# An antibody Fv against an Acidilobus PPC domain-containing protein

The starting design was an antibody Fv modelled against a PPC domain-containing protein from Acidilobus. All structures and binding changes described here were computed from predicted interfaces, and none was measured.

Target sequence: MRAVEVSLSPSSLIIARLHPGEELLESVRQLSRKYSISGGLIVAIGGLKHLEVGVYKQGKYDVQSFDAGEGETIELTSAVGSLALDETGAPSPHIHVTAALPDHQPVSGHLLKGVVSPLAEVFIVSASGTLRRLMDQSIGLPALTL

Starting design: VH: EVQLVESGGGLVQPKGSLKLSCAASGFLFFYNTMNWVRQAPGKGLEWVARIYNIFDSYVTYYADSVKDRFTISRDDSQSMLYLQMNNLKTEDTAMYYCVRSSLGYWGQGTSVTVSS VL: DIQMTQSPASLSASVGETVTITCRASGNINDYLAWFQQKQGKSPQLLVYNADNLADGVPSRFSGSGSGTQYSLKINSLQPEDFGSYYCQHAAEYGSTFGGGTKLEIK

Here is the predicted structure of the unmutated complex.
Amino acid sequence: MRAVEVSLSPSSLIIARLHPGEELLESVRQLSRKYSISGGLIVAIGGLKHLEVGVYKQGKYDVQSFDAGEGETIELTSAVGSLALDETGAPSPHIHVTAALPDHQPVSGHLLKGVVSPLAEVFIVSASGTLRRLMDQSIGLPALTL
Amino acid sequence: EVQLVESGGGLVQPKGSLKLSCAASGFLFFYNTMNWVRQAPGKGLEWVARIYNIFDSYVTYYADSVKDRFTISRDDSQSMLYLQMNNLKTEDTAMYYCVRSSLGYWGQGTSVTVSS
Amino acid sequence: DIQMTQSPASLSASVGETVTITCRASGNINDYLAWFQQKQGKSPQLLVYNADNLADGVPSRFSGSGSGTQYSLKINSLQPEDFGSYYCQHAAEYGSTFGGGTKLEIK
Repeated sequence: MRAVEVSLSPSSLIIARLHPGEELLESVRQLSRKYSISGGLIVAIGGLKHLEVGVYKQGKYDVQSFDAGEGETIELTSAVGSLALDETGAPSPHIHVTAALPDHQPVSGHLLKGVVSPLAEVFIVSASGTLRRLMDQSIGLPALTL
Repeated sequence: EVQLVESGGGLVQPKGSLKLSCAASGFLFFYNTMNWVRQAPGKGLEWVARIYNIFDSYVTYYADSVKDRFTISRDDSQSMLYLQMNNLKTEDTAMYYCVRSSLGYWGQGTSVTVSS
Repeated sequence: DIQMTQSPASLSASVGETVTITCRASGNINDYLAWFQQKQGKSPQLLVYNADNLADGVPSRFSGSGSGTQYSLKINSLQPEDFGSYYCQHAAEYGSTFGGGTKLEIK
């Protein structure tokens, strides 16, 4: 286990309401740039018109897409993730979701795309200092560098 | 073992086209941002192009010297990186390296010569 | 766009000496800087990332330092295997820029 203790930033909570057609990951990247968030916790709930999620499966990344019909929404029941900067200083959100399709069937995975309708609420708890997400040689994927 | 193996270099005339390939193995290619970097004979290193992974929607960026002539692309199912080079100029003569970002792992390179 | 000015362009030193190579950026790069070693006929290898973090397997005689617009790579107790070319690199979201390189020759 690797761990670090960090302080919260002085303005530690960012709250955003996303409008129809806005995309969840890109909105988090924009919030990171606008408020100079270099590390933190992401939580979101809301409604989606379009959802793409993936899971790692047998050496490949298995992606599924879901769409809500007219008069329907996909209920984003939770989105939880971390925000860090990559090796270039760009925002690097890592978010996993659970959602309910219009028939209440649950879907979940690593968030690839979430198009909002009718709205979503995003909360970012900002850490003081910088968190980075860099390639970890021992596991072969980008990880929080602690 | 991490491996990046470039291929597709060769001799080509000015205004010609060439497509470079890079076969990746020993790591989870789909998680990684990938780059092409080149080195003209006896010269320093020049970054050429970058393609982000699926989590950043495969966004691409190019050096000004190659913009609108070169296209970077990837196939995650085959763990392949590509560089399509069009309207080649003598200034494009270089060793071309496939490079994994973050840890700076470099392939052995493939040579491109643009000459009449 | 950020320009990287690397100096000196060439350097000669004896085994056991300490050498320093510098990179100056045309604007603040916030420690998003790496150092690479390229031995003759080989691909470049990462030495230092984020200005002062040693890459895995790199000997502790190498160190990076600096902030803002000025950065350095220091090699303590130079060894015969250290000769070659060295490059700094600034990485940004939209692309990367390399310094002009430093050829290190062993006397």

Residues are numbered sequentially along each chain, without an antibody numbering scheme. Binder residues are marked VH or VL, and the others belong to the target.

The Fv lay across several target strands and loops. In CDR-H1, VH L28, VH F30 and VH Y31 covered a largely hydrophobic patch formed by Y56, Y61, L141 and P142. CDR-H2 extended this cover to H110 and L112, and its VH D56 formed a salt bridge with R29 on a helix. CDR-H3 met E87, M135 and Q137, while the light chain rested against T88, G89, A90 and R132 and paired VL E93 with R33.

Each new design was made from, and compared with, the best one so far, called the template.

## CDR-H3 and the surrounding loops

VH L103F left predicted affinity about the same. The leucine in CDR-H3 had rested against M135 and Q137, whereas the phenylalanine found no lasting partner. Losing that packing at no apparent cost suggested that it contributed little, and the starting design remained the template.

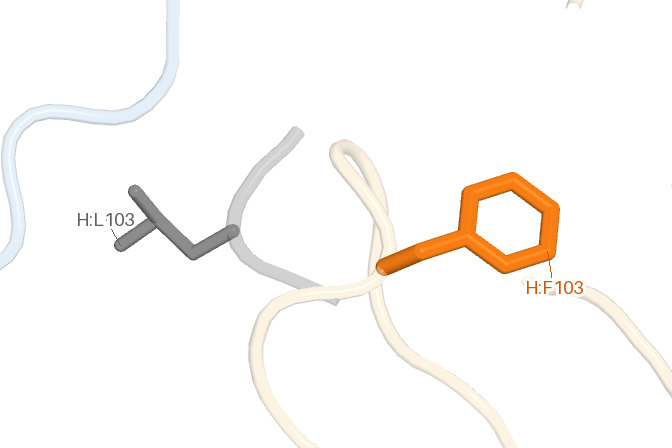
VH L103F, with the old binder laid onto the new pose, the old side chain gray and the new one orange; target residues, blue in close-ups, are too distant to be drawn here. Here and below, any dashes link polar atoms that lie close in one sampled model; a bond that most other predictions lack is treated as absent in the text.

VH F55Y with VL N30W/A91N/E93Q came out far behind in the prediction and was dropped. VH F55 had packed against Y61, H110 and L112, and VL E93 had supplied the salt bridge to R33, while the other two positions only grazed the target. The new design could not be placed reliably. A hydroxyl added to a packed site and the loss of a charge were both plausible causes, but neither was tested alone.

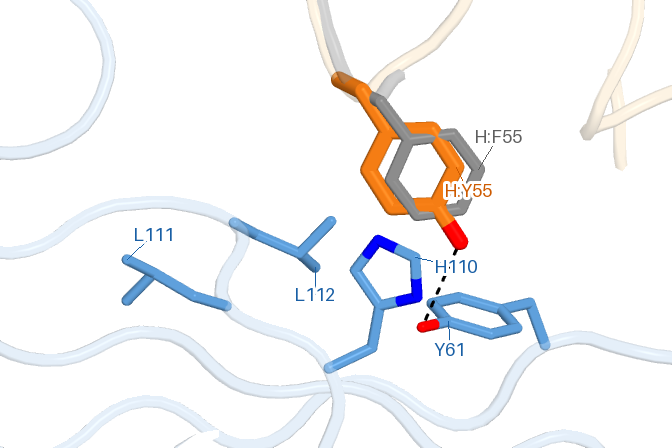
VH F55Y, shown with target residues Y61, H110, L111 and L112.

For VH I54V/S102D with VL N50S/A92L, predicted affinity was far lower, and the template stood. Originally VH I54 lay against L112, VH S102 hydrogen-bonded to E87, VL N50 leaned on R132 and VL A92 brushed T88. No dependable model of the new complex emerged. An aspartate beside E87 may have brought like charges together, although the other replacements could also have disturbed the fit.

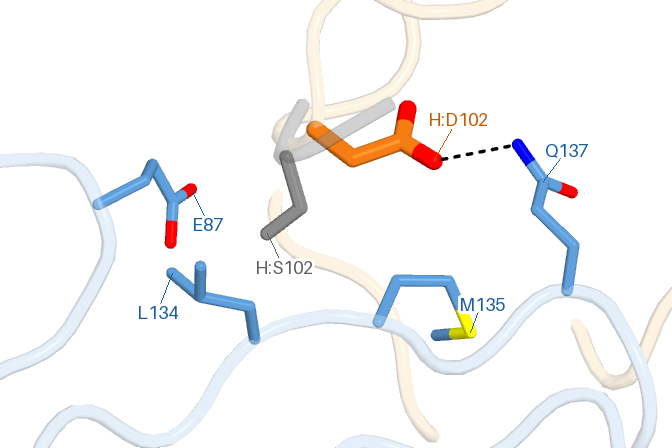
VH S102D beside target residues E87, L134, M135 and Q137.

The combination of VH R50K/F55L/S102E and VL E93N was predicted to weaken binding greatly and was not kept. Besides altering VH R50 at the margin of T88, it removed the aromatic ring from the Y61 and H110 surface, introduced an acid near E87 and took away the charged partner of R33. Any of these could have mattered, and the resulting pose was too uncertain to distinguish them.

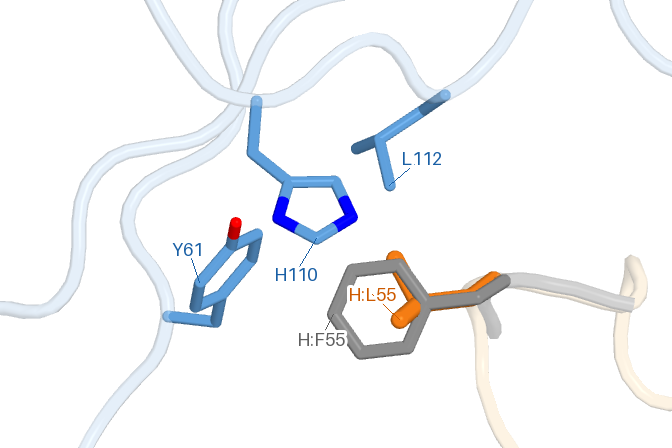
VH F55L with target residues Y61, H110 and L112.

VH L103H came out ahead in the prediction and became the template. The histidine gave up the leucine's packing on M135 and Q137 and made only glancing contact with E87. Because phenylalanine had brought no gain, a polar ring may have suited this partly polar neighbourhood better than a purely hydrophobic side chain. The contacts themselves did not explain the improvement.

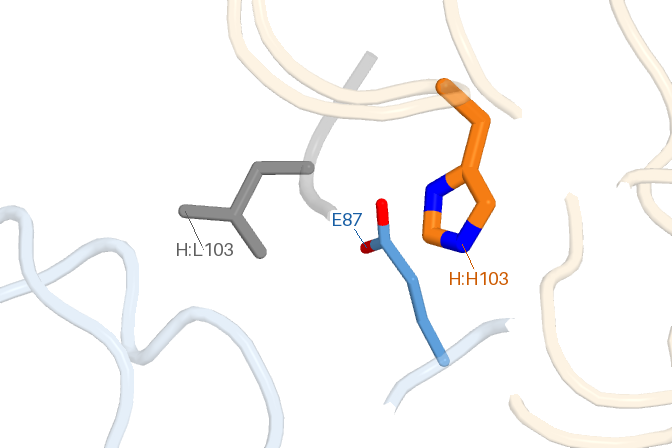
VH L103H near target residue E87, with the old binder laid onto the new pose.

With VH N32Q/S101R/G104I and VL E93Y, predicted affinity was far lower than the new template's, so none was retained. VH N32 had hydrogen-bonded to the backbone of G140, VH S101 had skimmed E87 and M135, and VH G104 had just reached Q137. Every replacement added bulk, and the tyrosine also removed the charge facing R33. Crowding and a lost salt bridge were reasonable suspects, though there was no trustworthy pose in which to check them.

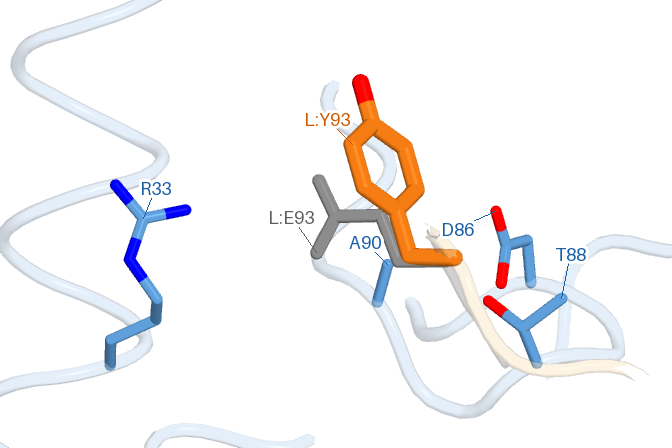
VL E93Y among target residues R33, D86, T88 and A90.

## CDR-H1, CDR-H2 and the surface from R29 to Y61

VH D56L was predicted to strengthen binding greatly, and it was carried forward. The aspartate's salt bridge to R29 gave way to light leucine contacts with R29, D86, P91, S92 and P93. Elsewhere, VH R50 settled against T88, and VH Y52 gained a hydrogen bond to T88 and packing on A90. Hydrogen bonds from the VH F55 backbone to R29 and from VH S102 to E87 were lost.

One reading was that the aspartate had been costly despite its salt bridge, since a carboxylate must shed water to enter an interface and this site also lay near the acidic D86. A neutral, hydrophobic side chain may have let CDR-H2 sit more comfortably against the T88 loop.

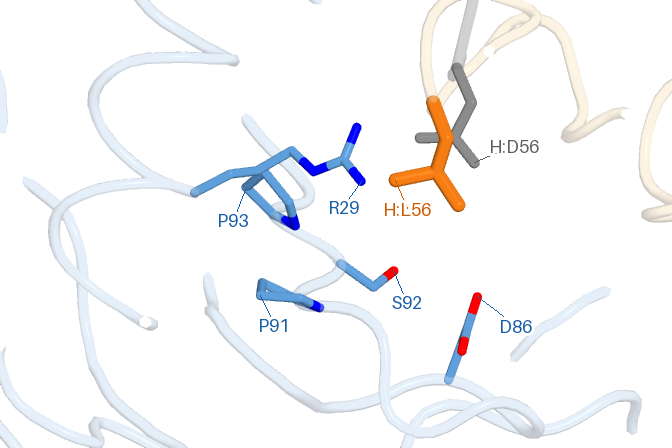
VH D56L with target residues R29, D86, P91, S92 and P93.

VH L28K/L56S with VL A92S/S96F fell far behind in the prediction and was discarded. VH K28 traded packing on G59 for a hydrogen bond to the I139 backbone, and VL S92 made a backbone hydrogen bond to T88. VH S56 only grazed R29, and VL position 96 had no stable contact before or after. The VH F55 bond to R29 returned, while the recently gained contacts of VH R50 and VH Y52 disappeared. This reversal pointed to the loss of VH L56, without isolating it.

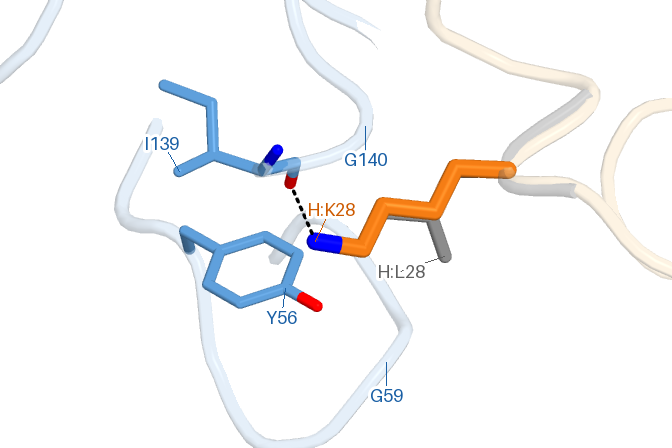
VH L28K beside target residues Y56, G59, I139 and G140.

Predicted affinity was higher for VH F30P/I54L with VL A91I/A92S, and all four replacements entered the template. VH F30 had lain across Y56, G59, K60 and Y61, and the proline kept none of these contacts. However, neighbouring VH Y31 left P142 and gained packing on G59 and a hydrogen bond to its backbone, while VH L28 reached G140. VH L54 kept the contact with L112 and added Y61. VL I91 packed on T88, which the alanine had scarcely reached, and VL S92 stayed at the fringe of that residue. A reseated CDR-H1 and fuller packing elsewhere may have outweighed the lost ring, but the credit belonged to the set.

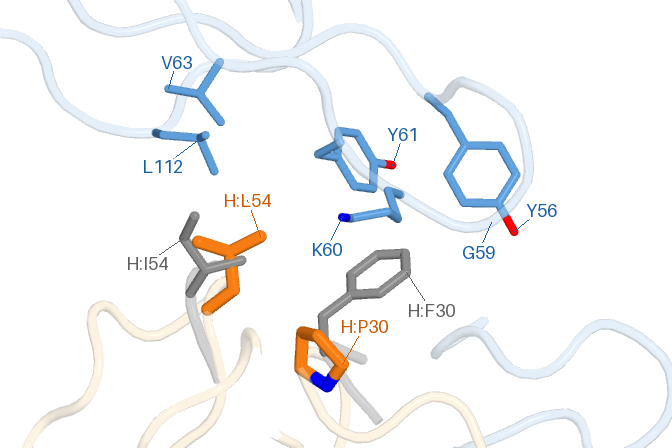
VH F30P/I54L with target residues Y56, G59, K60, Y61, V63 and L112.

## Around the E87 and T88 loop

VH S101T came out level in the prediction, so the serine stayed. Both side chains packed against E87. VH S102 regained a hydrogen bond to E87, while VH Y31 lost its packing on G59. The site seemed to have room for an extra methyl group without rewarding it.

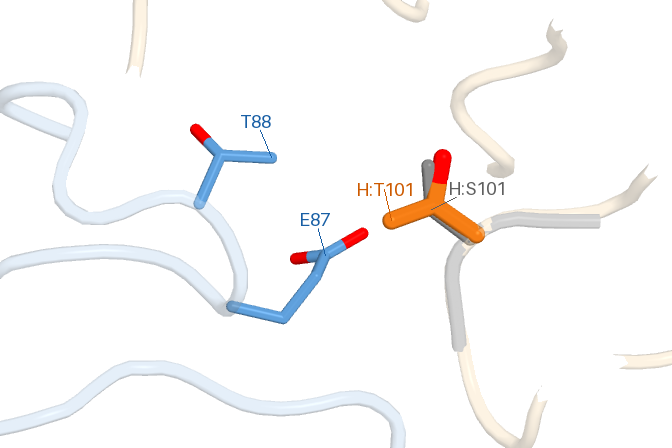
VH S101T next to target residues E87 and T88.

The design carrying VH Y31M/Y52Q/S102R and VL I91Y had far lower predicted affinity and was set aside. VH Y31 had packed on Y56, G59, Y61 and L141 and hydrogen-bonded to the backbones of G59 and Y61. VH Y52 had similarly combined packing with a hydrogen bond at T88. Both rings were removed, while larger side chains were introduced where VH S102 met M135 and VL I91 met T88. No reliable pose resulted, so blaming the missing tyrosines remained an inference.

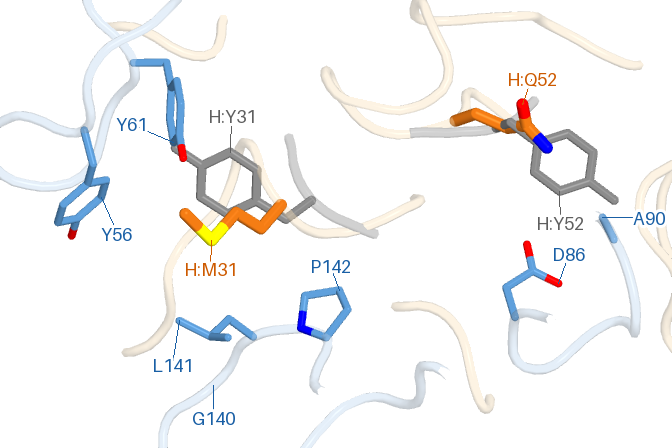
VH Y31M/Y52Q with target residues Y56, Y61, D86, A90, G140, L141 and P142.

VH L56E alone was predicted to weaken binding greatly, and the leucine was kept. In this template the leucine packed against R29, and the glutamate formed a salt bridge with it instead. CDR-H1 also shifted: VH Y31 lost its hold on G59, VH L28 moved from G140 to Y56 and L141, and VH P30 met Y61. Both acids had now paired with R29 and fared much worse than leucine, suggesting that a negative charge here cost more than the pairing returned.

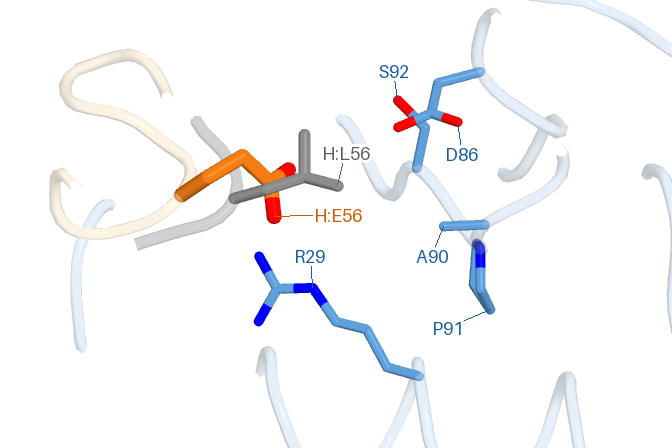
VH L56E among target residues R29, D86, A90, P91 and S92.

With VL S92N, predicted affinity was essentially unchanged, as was the template. Serine and asparagine each only brushed T88, consistent with a peripheral CDR-L3 position that accepted either small polar side chain.

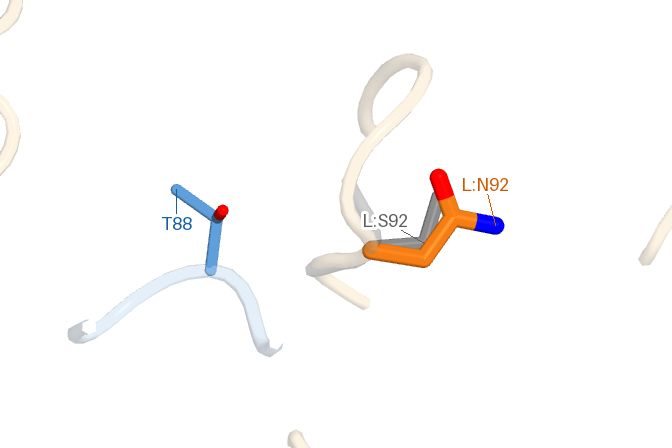
VL S92N beside target residue T88.

VH S101R, this time on its own, came out behind in the prediction and was not adopted. Although the serine had sat against E87, the arginine formed no salt bridge there and lay against M135. VH L56 gained packing on target S92, but VH R50 lost its packing on T88. Since threonine had been tolerated, the long side chain was probably a poor fit beside this loop.

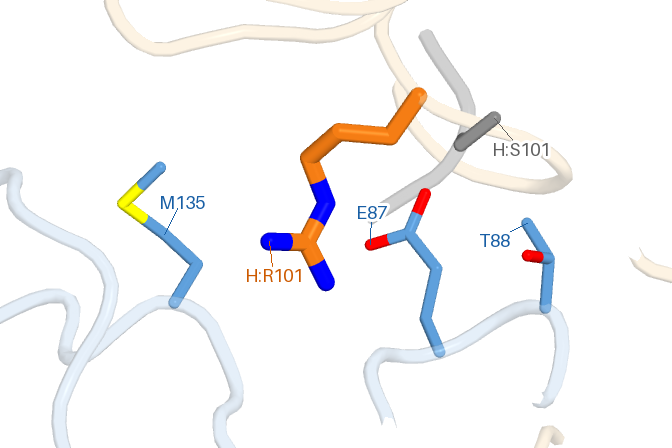
VH S101R with target residues E87, T88 and M135.

VL Y32W was predicted neither to strengthen nor to weaken binding appreciably, and the tyrosine remained. In CDR-L1, that tyrosine had packed on T88 and G89 and hydrogen-bonded to R132. Tryptophan spread over L85, E87, T88, G89 and R132 but lacked the hydrogen bond, and VH Y31 lost its packing on G59. The broader cover may simply have offset those losses.

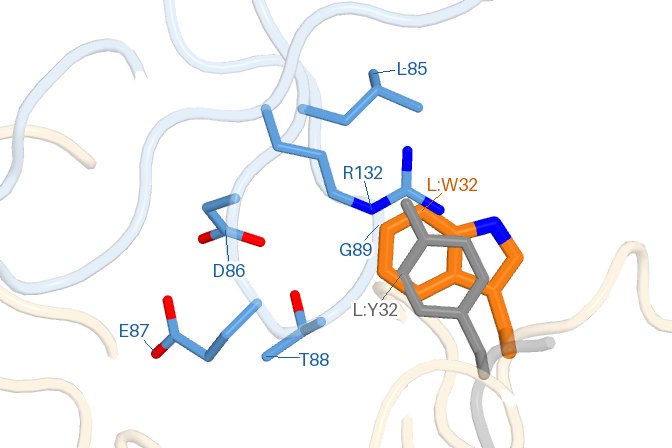
VL Y32W against target residues L85, D86, E87, T88, G89 and R132.

VH Y52L/N53A/S101M with VL D56E gave far lower predicted affinity, leaving the template in place. VH N53 and VL D56 had only skirted P142 and Q137, respectively, whereas VH Y52 had engaged T88 and A90 and VH S101 had rested on E87. The new complex could not be modelled with confidence. Leucine's inability to supply the tyrosine's hydrogen bond and methionine's length beside E87 were both possible explanations.

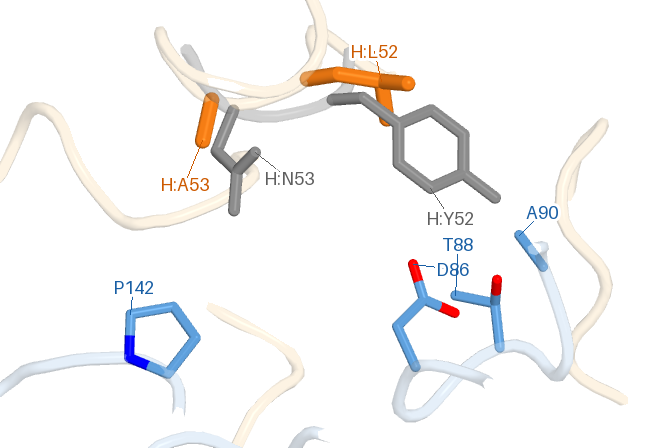
VH Y52L/N53A with target residues D86, T88, A90 and P142.

## The interface as a whole

The best design carried VH F30P/I54L/D56L/L103H and VL A91I/A92S. It came out far ahead of the starting design in the prediction, and its interface was modelled with confidence.

Final design: VH: EVQLVESGGGLVQPKGSLKLSCAASGFLFPYNTMNWVRQAPGKGLEWVARIYNLFLSYVTYYADSVKDRFTISRDDSQSMLYLQMNNLKTEDTAMYYCVRSSHGYWGQGTSVTVSS VL: DIQMTQSPASLSASVGETVTITCRASGNINDYLAWFQQKQGKSPQLLVYNADNLADGVPSRFSGSGSGTQYSLKINSLQPEDFGSYYCQHISEYGSTFGGGTKLEIK

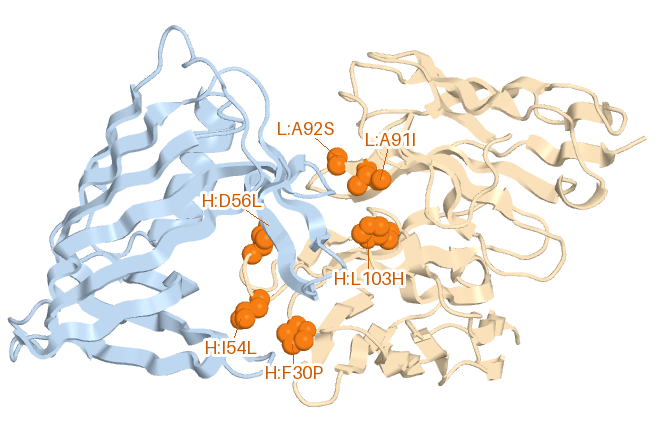
The whole final complex, with the target pale blue, the binder pale orange and the side chains that differ from the start as orange spheres.

The predictions favored a binder that surrounded T88 and its neighbours. VH R50, VH Y52, VL Y32 and VL I91 all packed there, and either tyrosine or tryptophan served at VL position 32. VL E93 added a backbone hydrogen bond to T88 and salt bridges to R29 and R33, while VL Y94 hydrogen-bonded to R33. Around Y61, the favored design used aromatic and aliphatic side chains at VH Y31, VH L54 and VH F55, with the tyrosine also bonding to the target backbone.

The clearest individual preferences were for hydrophobic leucine at VH position 56, a small serine or threonine at VH position 101, and histidine at VH position 103, which lay against M135 and Q137 in the final model. The predictions argued against an acid at VH position 56, even with R29 available, and against arginine at VH position 101. Every design that replaced VH Y31, VH Y52, VH F55, VH S102 or VL E93 fell far behind, though always with other replacements present. On that less direct evidence, the predictions favored keeping those aromatic rings, the small serine against M135 and the glutamate facing the target's helix.